Client: The target is a winged helix-turn-helix transcriptional regulator: MVWFKFKEVECSVEVLKLLSSGKTTYSEMFRTTKVSHTTLQNVLSNLANAKAITKKDIGHKKVDYEITDKGKKLLKLMDDAIKLSR

The starting design is a 67-residue minibinder: DADEDEFERKFELFLRMLKKKISNKGGKRGRALSEREIVKILNALFAFLTNEEALEALEALFEEFED

Structure prediction before any mutation:
């Protein structure tokens, strides 16, 4: 099972929002989420395992990430759950 | 397909349980979920998305938060 802290939950929501808006790169997500590389890499791995995102190797050591339909549903649920914490 | 339909059904049940727990007090708020509870719920949801048998664990977790 995947275990992550609330900061990683918030990072996951931010990643899904960025990918939903059309962003595709690790660098964009890293710059925007402002978490450590370890945190972001764990978040991306967890989202891919849940089939919320896909990872596409586009050559020259570059990867595009894309949100899936399951990811969009998950984004709504996670965002609603975070709002309940406030 | 059948996996997608079952996912939708379980997701709907999860949302229904969450909304019921939050609004069950008839205008009086049930308590807001703590960060620890949110983490537990979302970890259980990720288990559910990767393992179809996790729905019962989510239901048990919600019962634990009843107090």
């Amino acid at each position: 099972m995947v275990w992550f802290k609330f900061k990683e939950v918030e990072c996951s929501v931010e990643v899904l929002k960025l990918l939903s808006s059309g962003k595709t790169t690790y660098s964009e997500m890293f710059r925007t989420t402002k978490v450590s590389h370890t945190t972001l890499q764990n978040v991306l791995s967890n989202l891919a395992n849940a089939k919320a995102i896909t990872k596409k190797d586009i050559g020259h050591k570059k990867v595009d990430y894309e949100i899936t339909d399951k990811g969009k549903k998950l984004l709504k649920l996670m965002d609603d759950a975070i709002k309940l914490s406030r | 397909d059948a996996d997608e339909d079952e996912f939708e059904r379980k997701f709907e049940l999860f949302l229904r349980m969450l909304k019921k727990k939050i609004s069950n007090k008839g205008g009086k708020r049930g308590r807001a979920l703590s960060e620890r509870e949110i983490v537990k719920i979302l970890n259980a949801l990720f288990a559910f998305l990767t393992n179809e048998e996790a729905l019962e664990a989510l239901e048990a977790l919600f019962e634990e938060f009843e107090d």

How does it sit?

Consultant: It has two helices joined by a loop, and no reliable placement on the target. All structures and outcomes here are computed predictions, untested by experiment. Each mutant of the binder is compared with the parent sequence, meaning the best design so far.

Client: What do E35W, N43A and A47E do in the second helix?

Consultant: The mutant ranks lower. It has no settled position either, so contacts cannot explain why.

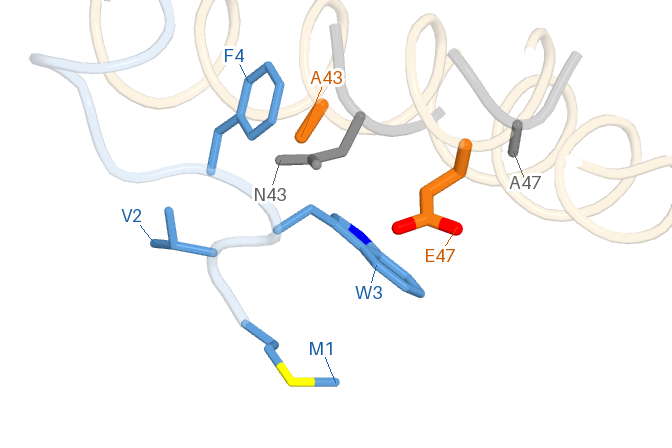
N43A and A47E near target M1, V2, W3 and F4, with old side chains gray, new ones orange and target residues blue. These views use one predicted model apiece and draw its polar contacts as dashes; the discussion ignores those that don't recur across predictions.

Client: And I38F, V39M and N43H, on the same helix?

Consultant: This one is predicted to bind worse. All three side chains grow, but the placement stays uncertain and the cause is unclear.

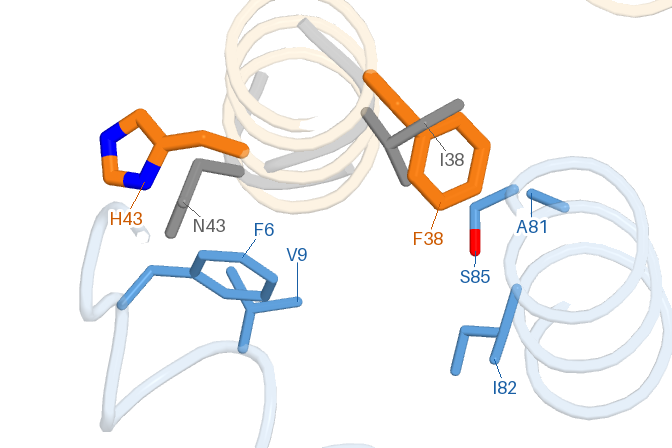
N43H and I38F near target F6, V9 and I82, with the old binder overlaid on the new pose.

Client: What about L18M in the first helix, with L45V and L49I in the second?

Consultant: The ranking hardly moves. These swaps among hydrophobic residues leave the binder without a clear seat, and the parent sequence stays.

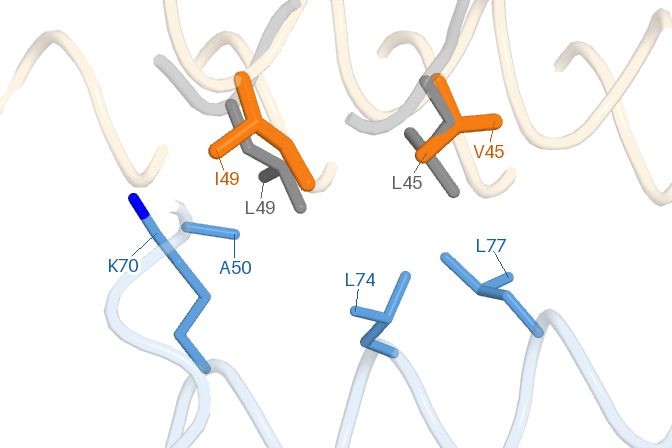
L49I and L45V near target A50, K70, L74 and L77.

Client: What does F7V do alone, in the first helix?

Consultant: It ranks higher and becomes the parent sequence. The binder now has a defined position, although its V7 makes no lasting contact with the target. Perhaps the bulky ring obstructs docking.

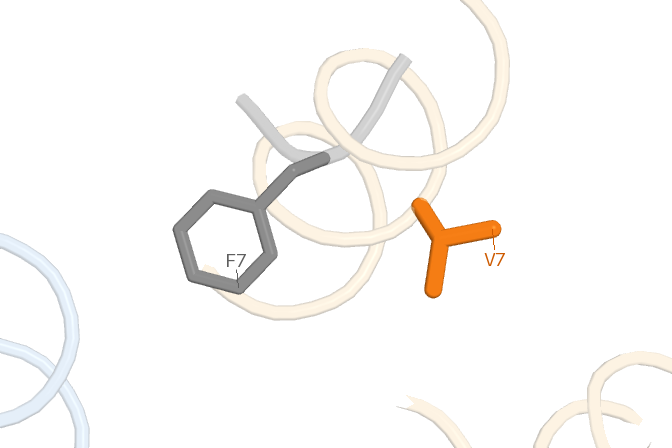
F7V, with the old binder overlaid on the new pose.

Client: Next are F11M, L15G and K25R, in the first helix. F11 rests on target L77, L15 on target L77 and A81, and K25 has no regular partner.

Consultant: Predicted binding improves, and all three carry forward. M11 lies against target K70, K73 and L77, while G15 only grazes that leucine. R25 meets target L84 and hydrogen-bonds to the target backbone at K83 and R86. Binder F14 and L18 gain target L77, though binder E4 loses its salt bridge to target K70, among other shifts. Less bulk at 15 may let the helix settle while arginine fastens its end, but no mutation can be credited alone.

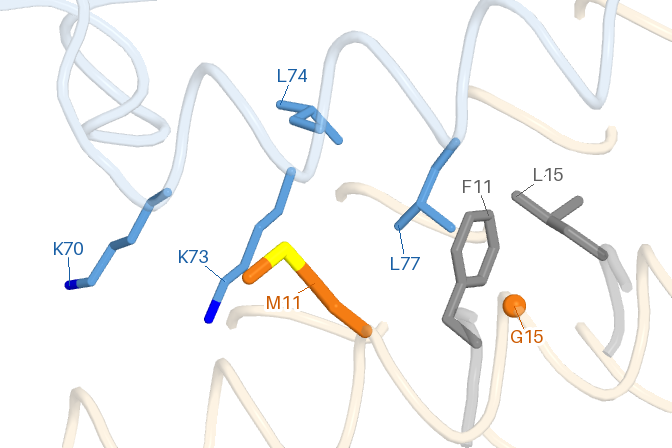
F11M and L15G near target K70, K73 and L77, with the old binder overlaid on the new pose.

Client: How about E4Q, E8Y and F14V on that helix? E4 is now free, E8 forms a salt bridge with target K73, and F14 leans on target L77.

Consultant: The mutant ranks about level and is not kept. Y8 still touches target K73 without the charge pairing, V14 scarcely reaches target L77, and binder I22 gains target K83. The lost interactions may be minor, or offset.

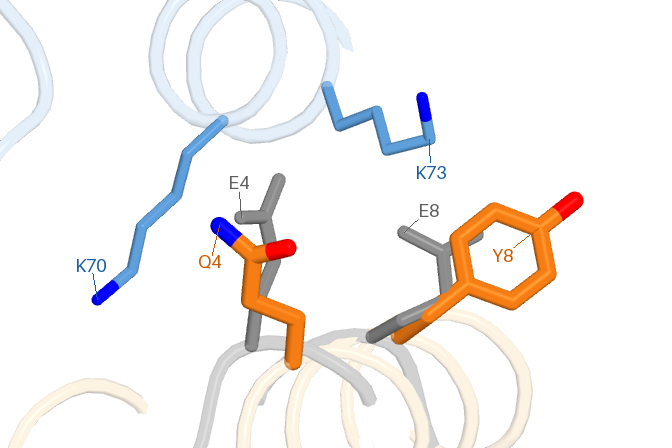
E8Y and E4Q near target K70 and K73.

Client: And M11S? The methionine spans target K70, K73 and L77.

Consultant: It ranks lower. Serine keeps only target K73, and binder R25 loses its hydrogen bond to target K83. A short polar group probably cannot cover the leucine and the lysines' hydrocarbon stems as methionine does.

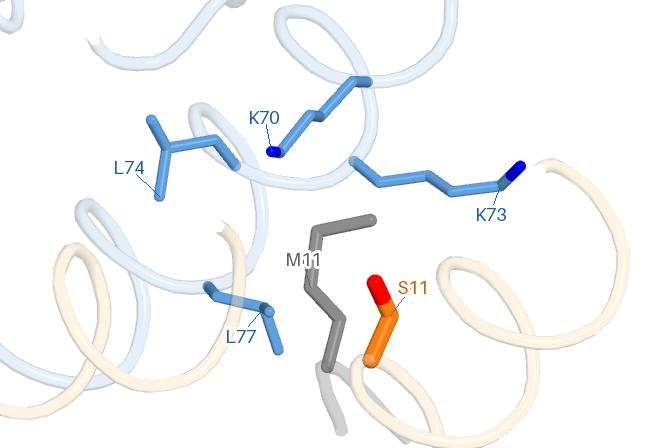
M11S near target K70, K73, L74 and L77.

Client: Consider V7A, G15L and F46Y. V7 now touches target K70, G15 skims target L77, and F46, in the second helix, sits among target F4, A50, L74 and M78.

Consultant: Predicted binding is far worse, and the binder loses its defined position. Leucine may crowd position 15, or the tyrosine hydroxyl may suit a greasy pocket poorly; the effects cannot be separated.

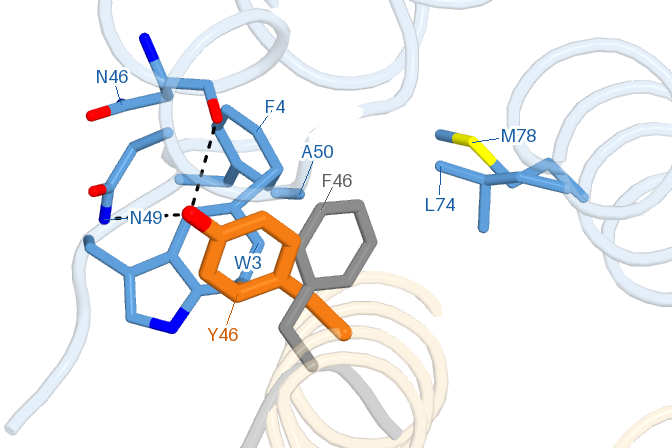
F46Y near target W3, F4, A50, L74 and M78.

Client: What of F14Y, L18K and A32S? F14 contacts target L77, L18 covers target L77, D80 and A81, and A32, in the loop, meets target S85 and R86.

Consultant: This mutant ranks far lower, with no dependable placement. Each mutation adds polarity at a packing contact. Burying a charge at 18 is a plausible cause, though it is not isolated.

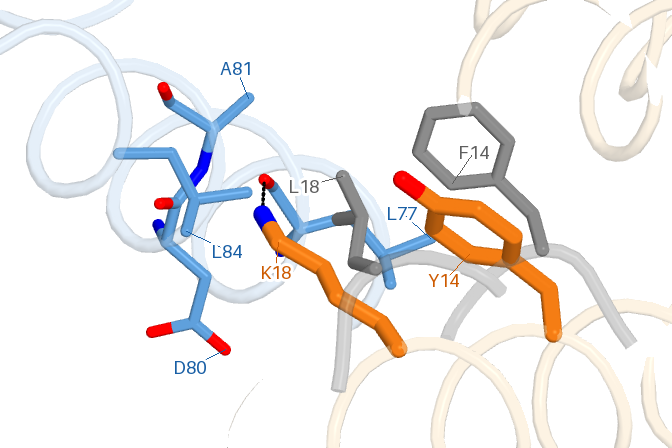
L18K and F14Y near target L77, D80, A81 and L84.

Client: What happens with F46M, replacing the ring that sits among target F4, A50, L74 and M78?

Consultant: The rank is essentially unchanged, so F46 stays. M46 touches target W3, F4 and L74, while binder L42 and N43 gain target F4. Those gains may make up for the lost contact with target A50 and M78.

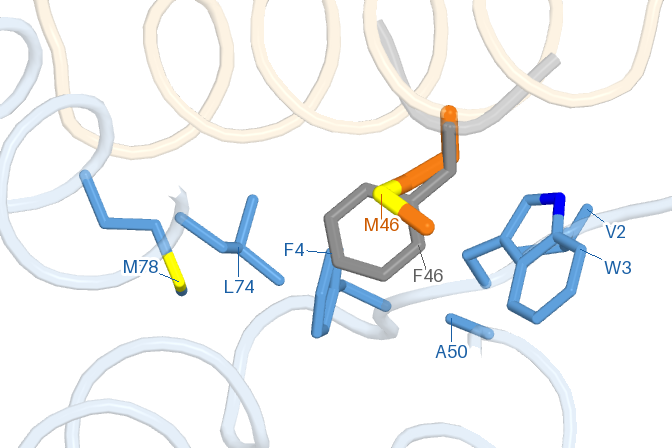
F46M near target W3, F4, A50, L74 and M78.

Client: And L49I alone? This leucine, late in the second helix, just brushes target L74.

Consultant: It ranks higher and joins the parent sequence. I49 now packs against target L74, as does binder L45; binder F46 gains target L47, and binder R36 gains target F6. Isoleucine branches nearer the backbone, which may fit better here. The earlier mutant containing L49I shows no gain, but it has other mutations and no settled position.

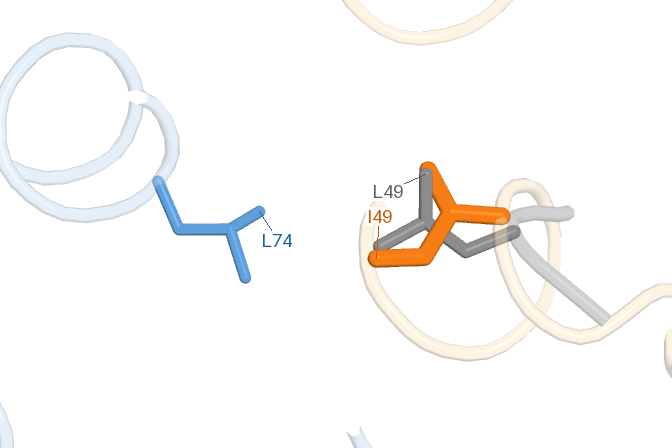
L49I beside target L74.

Client: Now take V7W, R36M and A47F. V7 lies on target K70, R36 on target F6, and A47 grazes target W3.

Consultant: The mutant is predicted to bind far worse. W7 spreads across target K70, K73 and L74, but binder M11 loses target K70 and binder L45 loses target L77. M36 lets go, and F47 adds no contact. Tryptophan may displace useful packing, though losing the arginine could also matter.

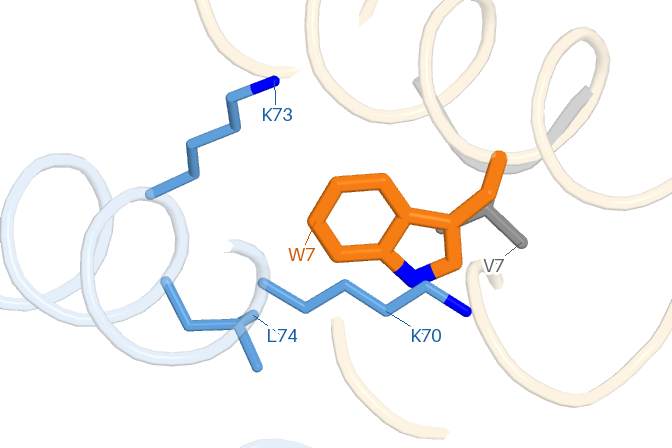
V7W near target K70, K73 and L74.

Client: What about S23R, at a first-helix position with no stable target contact?

Consultant: It makes no real difference to the rank and is not kept. The arginine finds no partner either.

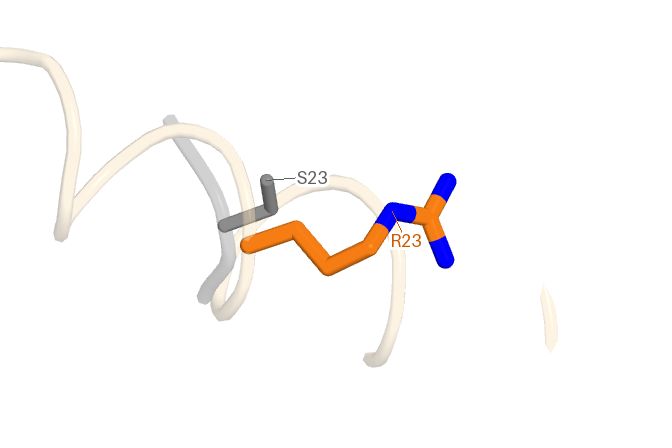
S23R, with no target residue close enough to draw.

Client: How do N24R, L42V and A47G fare? N24 is off the interface, L42 touches target V9 and M78, and A47 skims target W3.

Consultant: They rank higher together, and all enter the parent sequence. V42 keeps the old contacts and adds target F4. R24 stays unengaged, G47 still skims target W3, and binder F14 leaves target L77. Smaller side chains may let the second helix nestle closer, but each mutation's share is unknown.

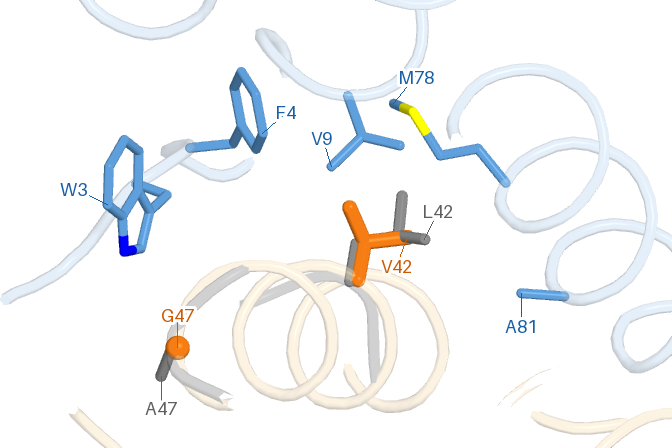
L42V and A47G near target W3, F4, V9 and M78.

Client: And F14M, G27A and I38V? F14 and the loop's G27 have no steady partners, while I38 lies against target I82, L84 and S85.

Consultant: Predicted binding gets worse. M14 reaches target L77, and V38 trades target L84 for A81. Despite some gains elsewhere, binder V7 and V39 lose packing, and binder E52 loses its hydrogen bond to target W3. These scattered changes suggest an unhelpful shift of the whole binder.

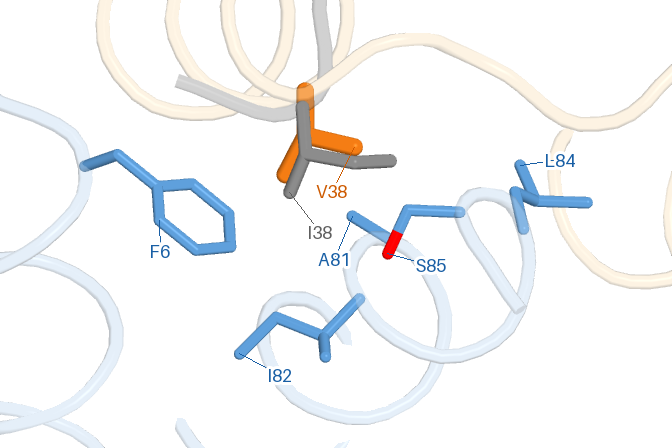
I38V near target F6, A81, I82, L84 and S85.

Client: Suppose I38V comes with I22A and G30V instead. I22 touches target D80 and L84, and G30, in the loop, is free.

Consultant: That ranks on a par with the parent sequence, which stays. A22 hardly reaches target L84, and V38 contacts target A81 and I82. Valine at 38 thus seems tolerable in this company, and may not explain the previous drop.

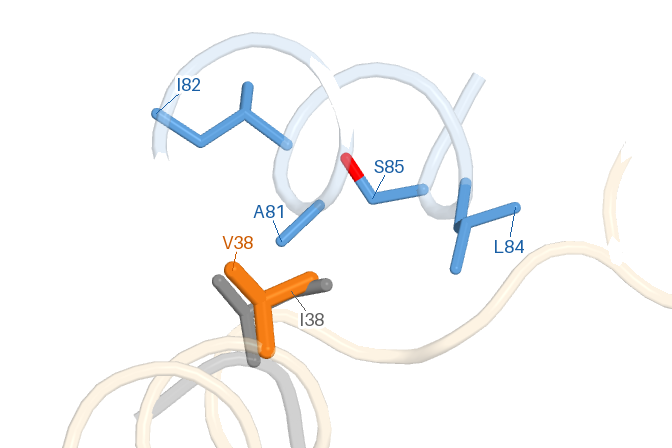
I38V near target A81, I82, L84 and S85.

Client: What does K21Y do? This first-helix lysine rests on target L84.

Consultant: It ranks lower. Tyrosine keeps that contact and binder I38 gains target F6, but binder L18, I22 and V39 lose target L77, D80 and V9, respectively. The rigid ring may pry nearby packing apart.

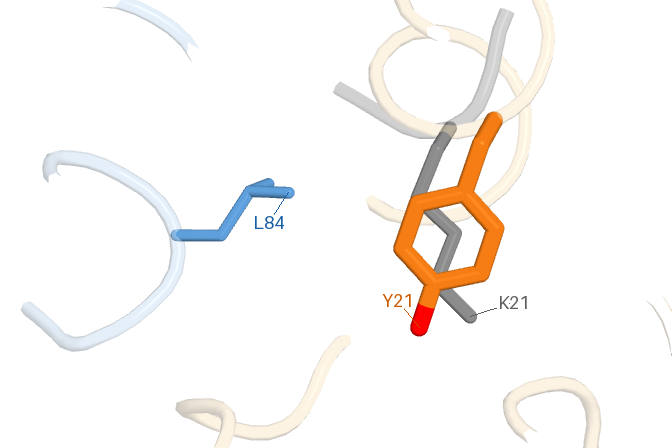
K21Y beside target L84.

Client: What about V7M, M11I and F46L? V7 meets target K70; M11 covers target K70, K73, L74 and L77; F46 sits among target W3, F4, L47, A50, L74 and M78.

Consultant: The mutant ranks far lower. M7 adds target K51, but I11 keeps only the lysines, and L46 only target W3 and F4. Withdrawal from the hydrophobic patch around target L74 is a likely reason.

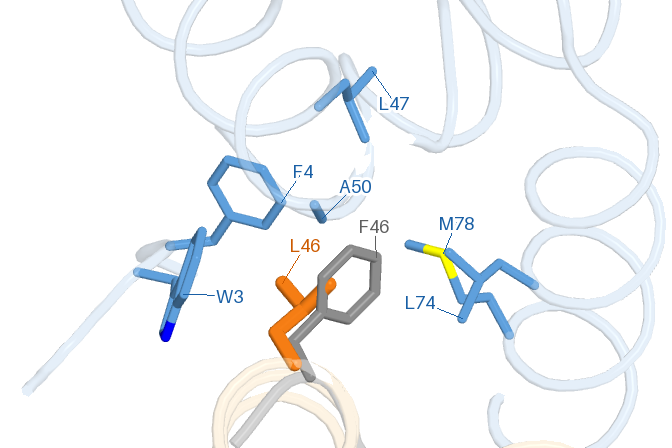
F46L near target W3, F4, L47, A50, L74 and M78.

Client: And F46M in the present parent sequence, where the ring also reaches target W3 and L47?

Consultant: Here it is predicted to bind worse. M46 retains only target W3, F4 and L74, and despite some new contacts elsewhere, binder I49 loses target L74. Methionine seems an adequate substitute in the earlier interface, but not once the ring is more fully enclosed.

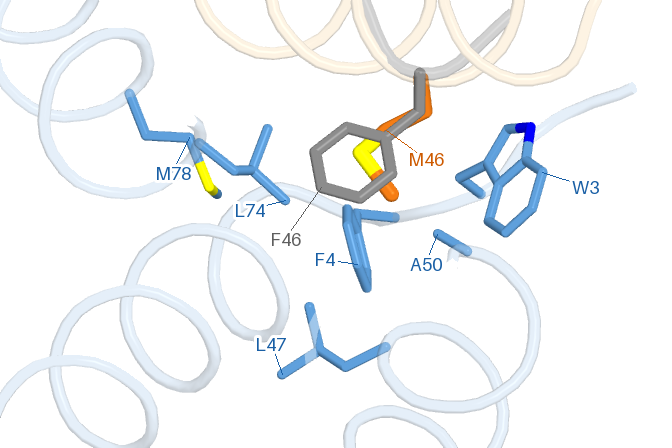
F46M near target W3, F4, L47, A50, L74 and M78.

Client: Which design is best overall?

Consultant: The one carrying F7V, F11M, L15G, N24R, K25R, L42V, A47G and L49I. It ranks far higher than the start and has a confidently predicted interface: DADEDEVERKMELFGRMLKKKISRRGGKRGRALSEREIVKIVNALFGFITNEEALEALEALFEEFED

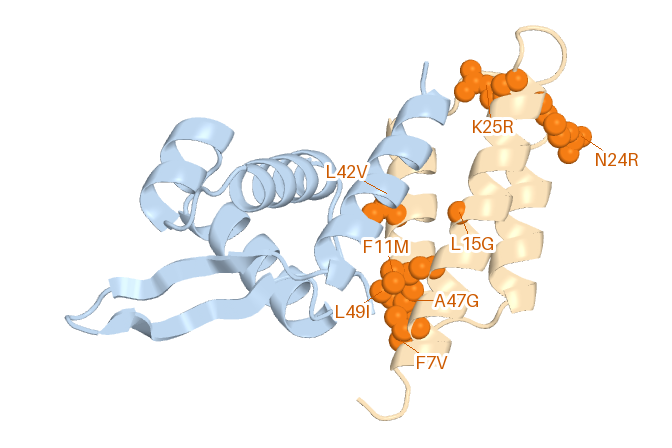
The final complex, with the target pale blue, the binder pale orange and side chains that differ from the start as orange spheres.

Client: So what does this target want from a binder?

Consultant: The predictions favor hydrophobic cover for the target helix from K70 to S85 and for the target's N-terminal segment. On the binder's second helix, that means phenylalanine at 46, in the pocket around target F4, L47, L74 and M78, and isoleucine at 49 against target L74. Branched aliphatic residues at 38, 39, 42 and 45 complete that face. On the first helix, a long, flexible methionine at 11 and a nonpolar residue at 18 cover target L77, alongside a modest side chain at 7 and glycine at 15.

Polar contacts line the edges. Binder R25 hydrogen-bonds to the target backbone at L84 and R86, and binder N43 to the backbone at target W3 and F4, though neither is varied alone.

The predictions disfavor aromatic bulk at binder positions 7 and 21, serine at 11, and giving up phenylalanine at 46 once it is enclosed. Less certainly, since these come from combined mutations, they argue against a charge at 18 or a large side chain at 15.